Changes to a minibinder against antibiotic biosynthesis monooxygenase

The target is a bacterial antibiotic biosynthesis monooxygenase: MDFQDFLRHQFAHVVIGEFKPGKFETAKKLYEEAVLTYKEGFKGAYLLQEPGTDKGISVIFWENVEDMTANHSEAYQHILQQMMPLFAQPPQTTVYELVCEIQPASTED

The starting design is a 68-residue minibinder: GAIAALEKYLREAAVLHADTVAEIRRLKAAGRPRDKDRIYNLEVLASRYQGEYESHLRVLEARRRRSQ

The two are predicted to dock like this:
């Protein structure tokens, strides 16, 4: 077994932005629709909101960079074009490698 | 592999950005007041495509350095 295969890294696509006043809920609905278009390699999506504001952070995890780059269907592009007008200013996009993942001890809720 | 996927994505993002910029230029040249909001929305979209390009280019460059 190759040691690097054991340490395989996921990637995170991160968007940090602020929506126009009152537009966060509309943006959230479009975000949920976009996630439904994702196929192979999708590992989870998290949309965070700073309470009481329209500021948000999106984090989407991918098994590898190939899957991250492949999930740009026509449906995704259509949703992206609907979402962009909701931003108060251009959002910031960054890709990260997941270099450390720590999970809580197994608990069943 | 990863390098080829990133190179393909960068080409696609560049095309999307260029097409968006061209539409912005066409609308500005027409000079219609009714297009002001549409021009703004396209400018935000162009910025998003540029951000996608730049962020993925950094990943590609990091991968190339590791291969050397």
């Amino acid at each position: 077994m190759d040691f690097q295969d054991f340490l395989r890294h996921q990637f995170a696509h991160v968007v940090i932005g602020e929506f126009k006043p009152g537009k966060f809920e509309t943006a959230k609905k479009l975000y949920e629709e976009a996630v439904l278009t994702y196929k192979e390699g999708f590992k989870g999506a998290y949309l965070l909101q700073e309470p009481g504001t329209d500021k948000g952070i999106s984090v989407i995890f991918w098994e590898n960079v190939e899957d991250m780059t492949a999930n740009h269907s026509e449906a995704y592009q259509h949703i992206l074009q609907q979402m962009m007008p909701l931003f108060a200013q251009p959002p910031q996009t960054t890709v990260y490698e997941l270099v450390c993942e720590i999970q809580p001890a197994s608990t069943e809720d | 592999g990863a390098i080829a996927a990133l190179e393909k994505y960068l080409r696609e993002a560049a095309v999307l950005h260029a097409d968006t910029v061209a539409e912005i230029r066409r609308l500005k040249a027409a000079g219609r007041p009714r297009d002001k909001d549409r021009i703004y929305n396209l400018e935000v979209l162009a910025s998003r495509y540029q951000g996608e390009y730049e962020s993925h280019l950094r990943v590609l460059e990091a991968r190339r350095r590791r291969s050397q």

All structures and outcomes here are computed predictions, and none has been tested by experiment.

1. Problem: In the binder's second helix, R48 hydrogen-bonds to target Y76 and rests against L80 and M84. Where does the R48K candidate stand in predicted binding relative to the starting design, our baseline? Solution: Behind it, so R48 stays. No reliable bound arrangement emerges, which leaves no contacts to explain the loss.

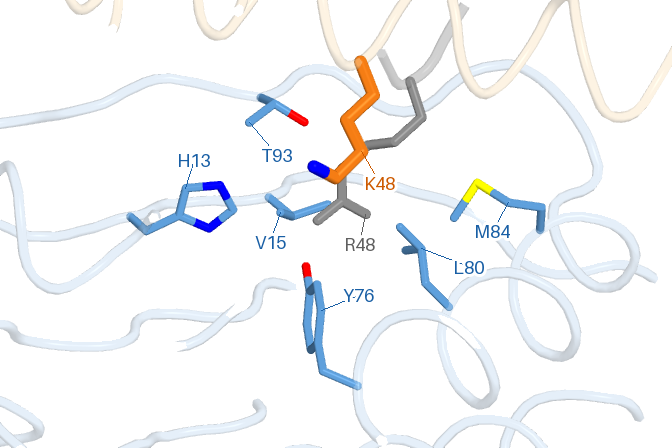
R48K near target Y76, L80 and M84, with the old side chain gray, the new one orange and target residues blue. Dashes in these pictures mark polar contacts in a single prediction; the text goes by what most predictions agree on, which may be fewer bonds.

2. Problem: Binder N41, in the second helix, lies against target P85. Is the N41T candidate predicted to bind less or more avidly than the baseline? Solution: Far more avidly, and it becomes the baseline. T41 still meets P85, while binder Y40 gains packing with target K20 and P85, and binder R48 leaves target L80 and M84. The less polar threonine may suit the proline ring and help its neighbour settle.

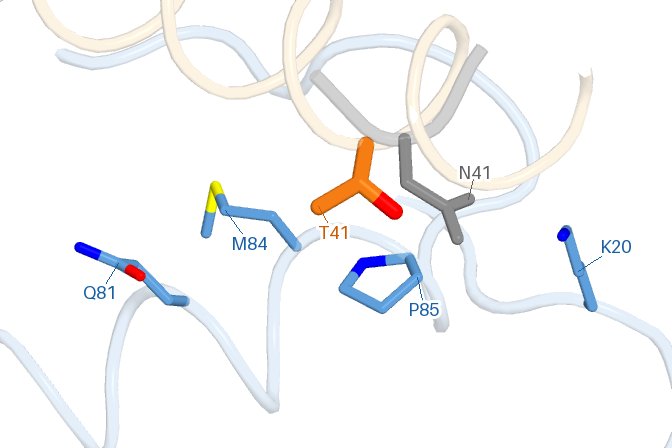
N41T with target K20, Q81, M84 and P85.

3. Problem: Binder E52, midway along the second helix, touches and hydrogen-bonds to target H13. What does E52Q do to predicted affinity? Solution: It falls sharply, and E52 stays. Glutamine keeps the hydrogen bond but loses the packing, and the first helix gives up contacts with target E66 and H72. A charged carboxylate may partner this histidine better than a neutral amide does.

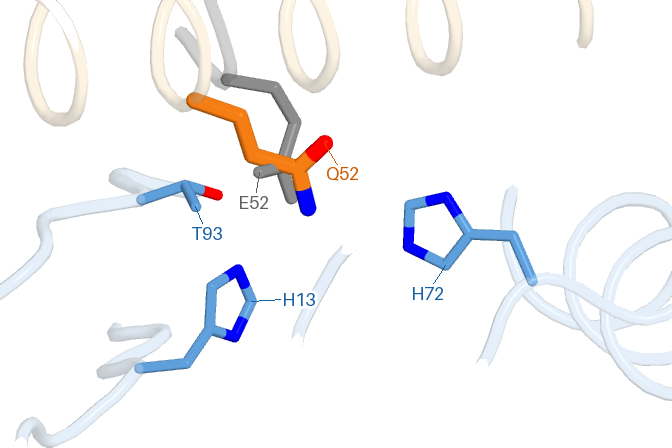
E52Q with target H13, H72 and T93.

4. Problem: In the binder's first helix, L6 leans on target V65. Is the L6K candidate expected to bind worse? Solution: No, about equally, and the baseline stands. Lysine forms a salt bridge with target E66, while binder A2 and A5 lose their hold on that residue. The new charge pair plausibly just offsets what is lost.

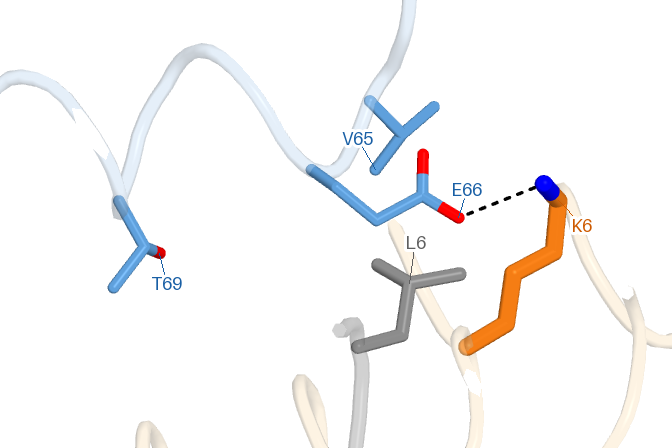
L6K with target V65, E66 and T69.

5. Problem: Binder R63, late in the second helix, only grazes target F11 and V65. Where does R63V place the design in predicted binding? Solution: Ahead of the baseline, so the change is kept. Valine nestles against target F3 and F6, which binder R66 now reaches too. These aromatic rings probably prefer a compact hydrophobic neighbour to a long, charged one.

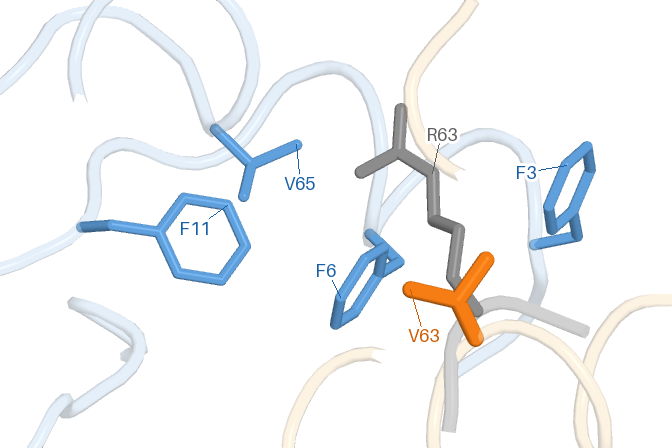
R63V with target F3, F6, F11 and V65.

6. Problem: Binder L45, in the second helix, sits against target L80 and M84. Does the L45Y candidate bind less or more avidly in the prediction? Solution: Far less avidly, and L45 stays. Tyrosine touches target Q81 and M84 and hydrogen-bonds to the Q81 backbone, but leaves L80, and binder Y40 parts from target P85. The larger, polar-tipped ring seems to fit this greasy patch poorly despite its hydrogen bond.

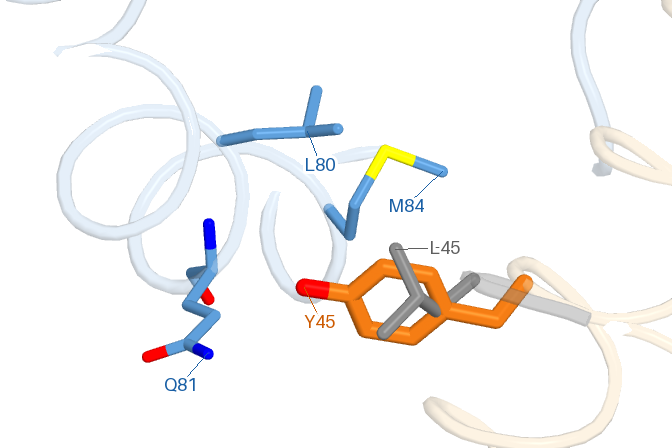
L45Y with target L80, Q81 and M84.

7. Problem: Near the binder's C-terminus, R66 lies along target F3 and F6 and forms a salt bridge with E97. How does predicted affinity respond to R66V? Solution: It holds steady, and the baseline keeps R66. Valine meets target M1, D2 and F3, and binder V59 picks up target F6. The salt bridge appears replaceable when other packing is available.

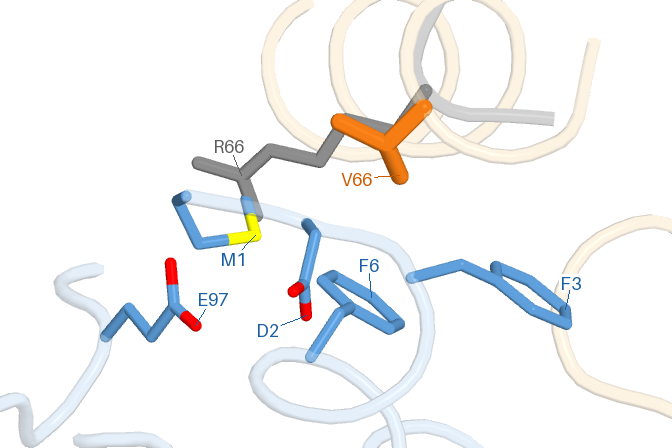
R66V with target M1, D2, F3, F6 and E97.

8. Problem: Binder L6 still rests on target V65. Is the L6M candidate going to bind worse in the prediction? Solution: Yes, far worse, so L6 stays. Methionine also reaches V65, but binder A2 and A5 lose target E66, and binder V63 loses target F6. Lysine displaced the same E66 contacts yet supplied a salt bridge, so the lack of a replacement may matter here, though it hardly explains so large a drop.

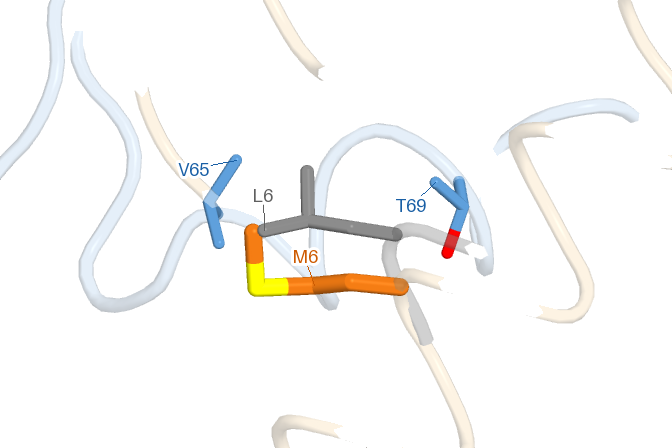
L6M with target V65 and T69.

9. Problem: Binder Y9, in the first helix, touches target T69 and H72, while binder R48 hydrogen-bonds to target Y76 and contacts L80 and M84. Where does a candidate with both Y9F and R48W stand in predicted binding? Solution: Ahead, and both changes enter the baseline. F9 keeps the same partners. W48 drops the hydrogen bond but spreads across target H13, V15, L80, M84 and P91. Covering that largely nonpolar surface is a plausible benefit, but this candidate alone cannot separate the two changes.

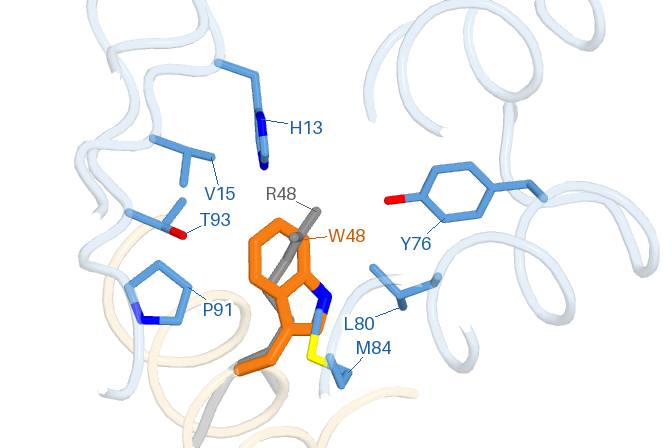
R48W with target H13, V15, Y76, L80, M84 and P91.

10. Problem: In the binder's second helix, Y40 touches target K20 and P85 and hydrogen-bonds to the backbone of F87 and A88, while binder V59 meets target F6 and V95. With Y40Q and V59I, is modelled binding less or more avid? Solution: Less avid, and neither change is kept. Isoleucine retains valine's partners, whereas glutamine finds no lasting contact. Losing the tyrosine's hold is the likelier cause, although neither change is tested alone.

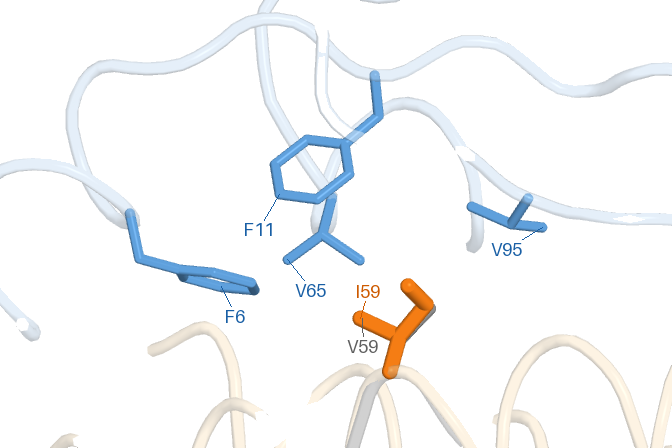
V59I with target F6, F11, V65 and V95.

11. Problem: Binder Y40 again holds target K20 and the loop from P85 to A88, and binder V59 touches target F6 and V95. What happens to predicted affinity with Y40F and V59E? Solution: It falls, and the baseline stands. F40 keeps only target K20, having no hydroxyl for the backbone bonds. E59 lies against target F11 and E97, bringing two negative charges together. Lost hydrogen bonds, repulsion or both could be responsible.

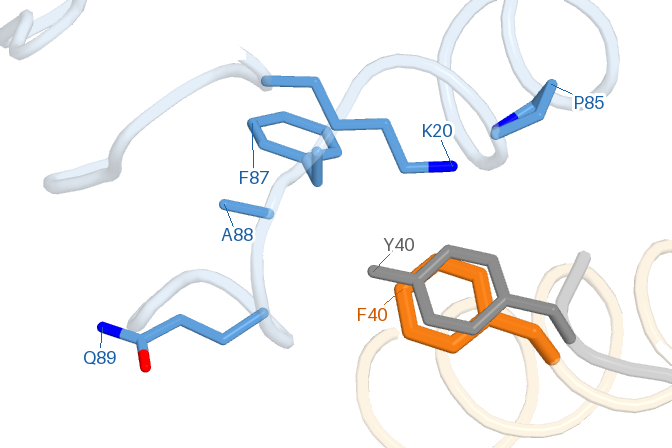
Y40F with target K20, P85, F87 and A88.

12. Problem: Binder L45 contacts target L80, Q81 and M84, and binder Y49, a turn along, just brushes target Q77 and L80. Is a candidate with L45F and Y49S expected to bind worse? Solution: Yes, worse, so both are set aside. F45 keeps L80 and M84 but loses Q81, and S49 makes no stable contact. A ring at 45 may again fit awkwardly, though removing Y49 could also contribute.

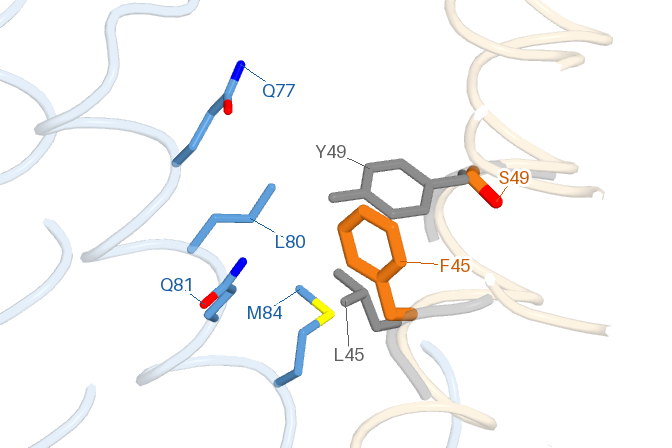
L45F and Y49S with target Q77, L80, Q81 and M84.

13. Problem: Binder S67, at the end of the second helix, touches target F3. Where does the S67A candidate rank in predicted binding? Solution: Level with the baseline, which keeps S67. Alanine touches the same ring, suggesting that the serine hydroxyl adds little.

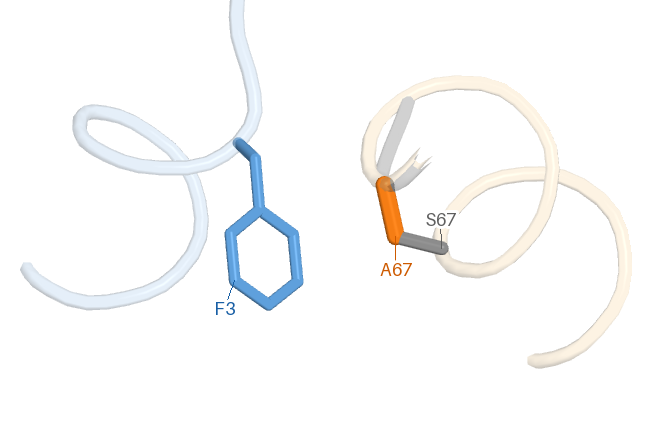
S67A with target F3.

14. Problem: Binder W48 spans target H13, V15, L80, M84 and P91. Is the W48F candidate computed to bind less or more avidly? Solution: About equally avidly, and W48 stays. Phenylalanine retains just L80 and M84, while binder E52 gains a hydrogen bond to target T93. An aromatic ring against those two hydrophobic residues may supply most of what this position offers.

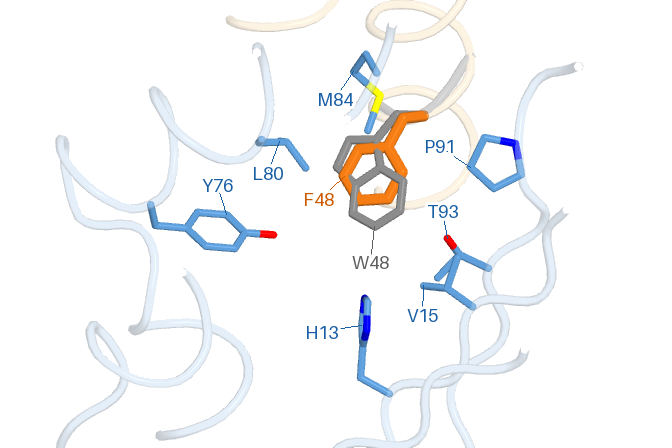
W48F with target H13, V15, L80, M84, P91 and T93.

15. Problem: Binder F9 lies against target T69 and H72. How does predicted affinity move when F9Y restores the starting residue? Solution: It holds steady, and F9 stays. Tyrosine has the same partners, so its hydroxyl seems unimportant. This points to R48W as the source of the gain in candidate 9.

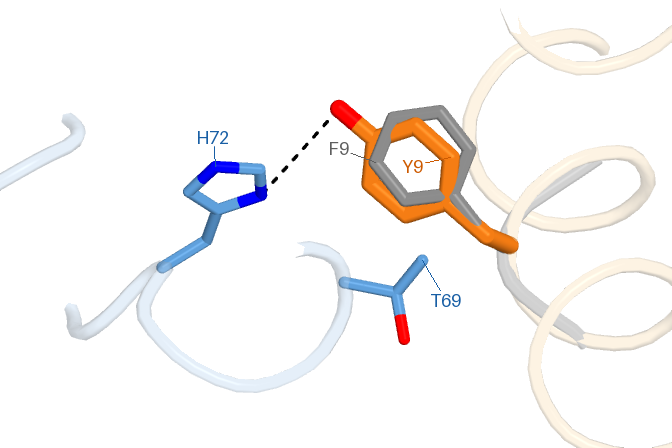
F9Y with target T69 and H72.

16. Problem: Binder L45 rests on target L80, Q81 and M84, and binder V59 on target F6 and V95. Will L45H together with V59W make predicted binding worse? Solution: Yes, far worse, and neither is kept. H45 loses L80, while W59 leaves F6 and contacts target F11, V65, M68 and V95. Binder Y40 and V63 also lose target P85 and F3, respectively. A polar ring at 45, extra bulk at 59 or both may shift the helix.

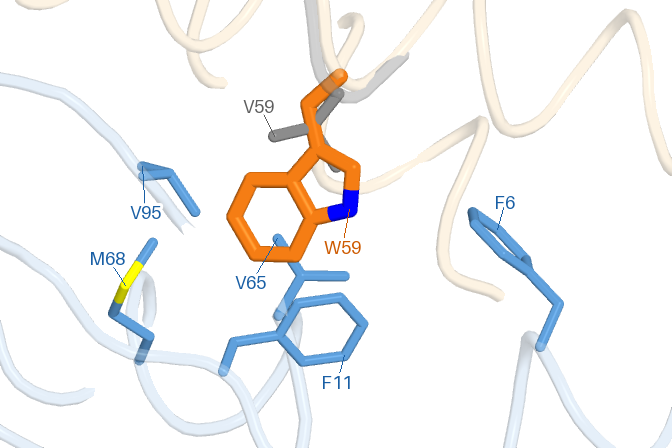
V59W with target F6, F11, V65, M68 and V95.

17. Problem: Binder W48 still covers target H13, V15, L80, M84 and P91. Where does the W48Y candidate stand in predicted binding? Solution: Level with the baseline, so W48 remains. Tyrosine touches L80 and M84 and hydrogen-bonds to target Y76. Arginine had those same partners, which suggests that the aromatic ring matters more than the hydrogen bond.

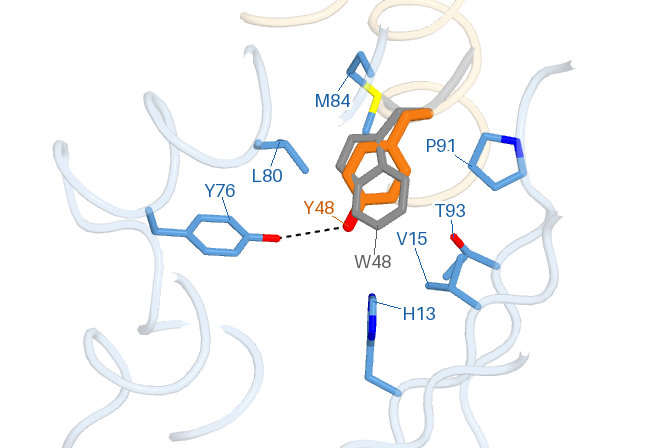
W48Y with target H13, V15, Y76, L80, M84 and P91.

The best design carries Y9F, N41T, R48W and R63V, and is predicted to bind far better than the start: GAIAALEKFLREAAVLHADTVAEIRRLKAAGRPRDKDRIYTLEVLASWYQGEYESHLRVLEAVRRRSQ

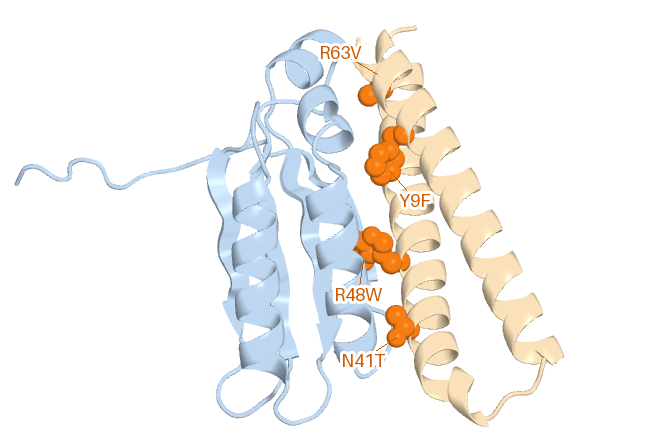
The final complex, with the target pale blue, the binder pale orange and side chains that differ from the start as orange spheres.

What does this target want from a binder? The predictions favor an interface carried mainly by the binder's second helix, with threonine at 41 against target P85, an aromatic ring at 48 over target L80 and M84, and a compact valine at 63 against target F3 and F6. Tryptophan, phenylalanine and tyrosine serve about equally at 48. They also favor keeping leucine at 45 and glutamate at 52, the latter beside target H13. Tyrosine at 40, bonded to the target's loop backbone, and valine at 59 look worth keeping, though that evidence comes only from paired changes.

There is more freedom at binder position 9 (phenylalanine or tyrosine), 66 (arginine or valine) and 67 (serine or alanine), and position 6 accepts leucine or lysine. The predictions disfavor methionine at 6, lysine at 48, glutamine at 52 and tyrosine at 45, so even a conservative change can be costly. Less certainly, they argue against other rings at 45 and against great bulk or a negative charge at 59.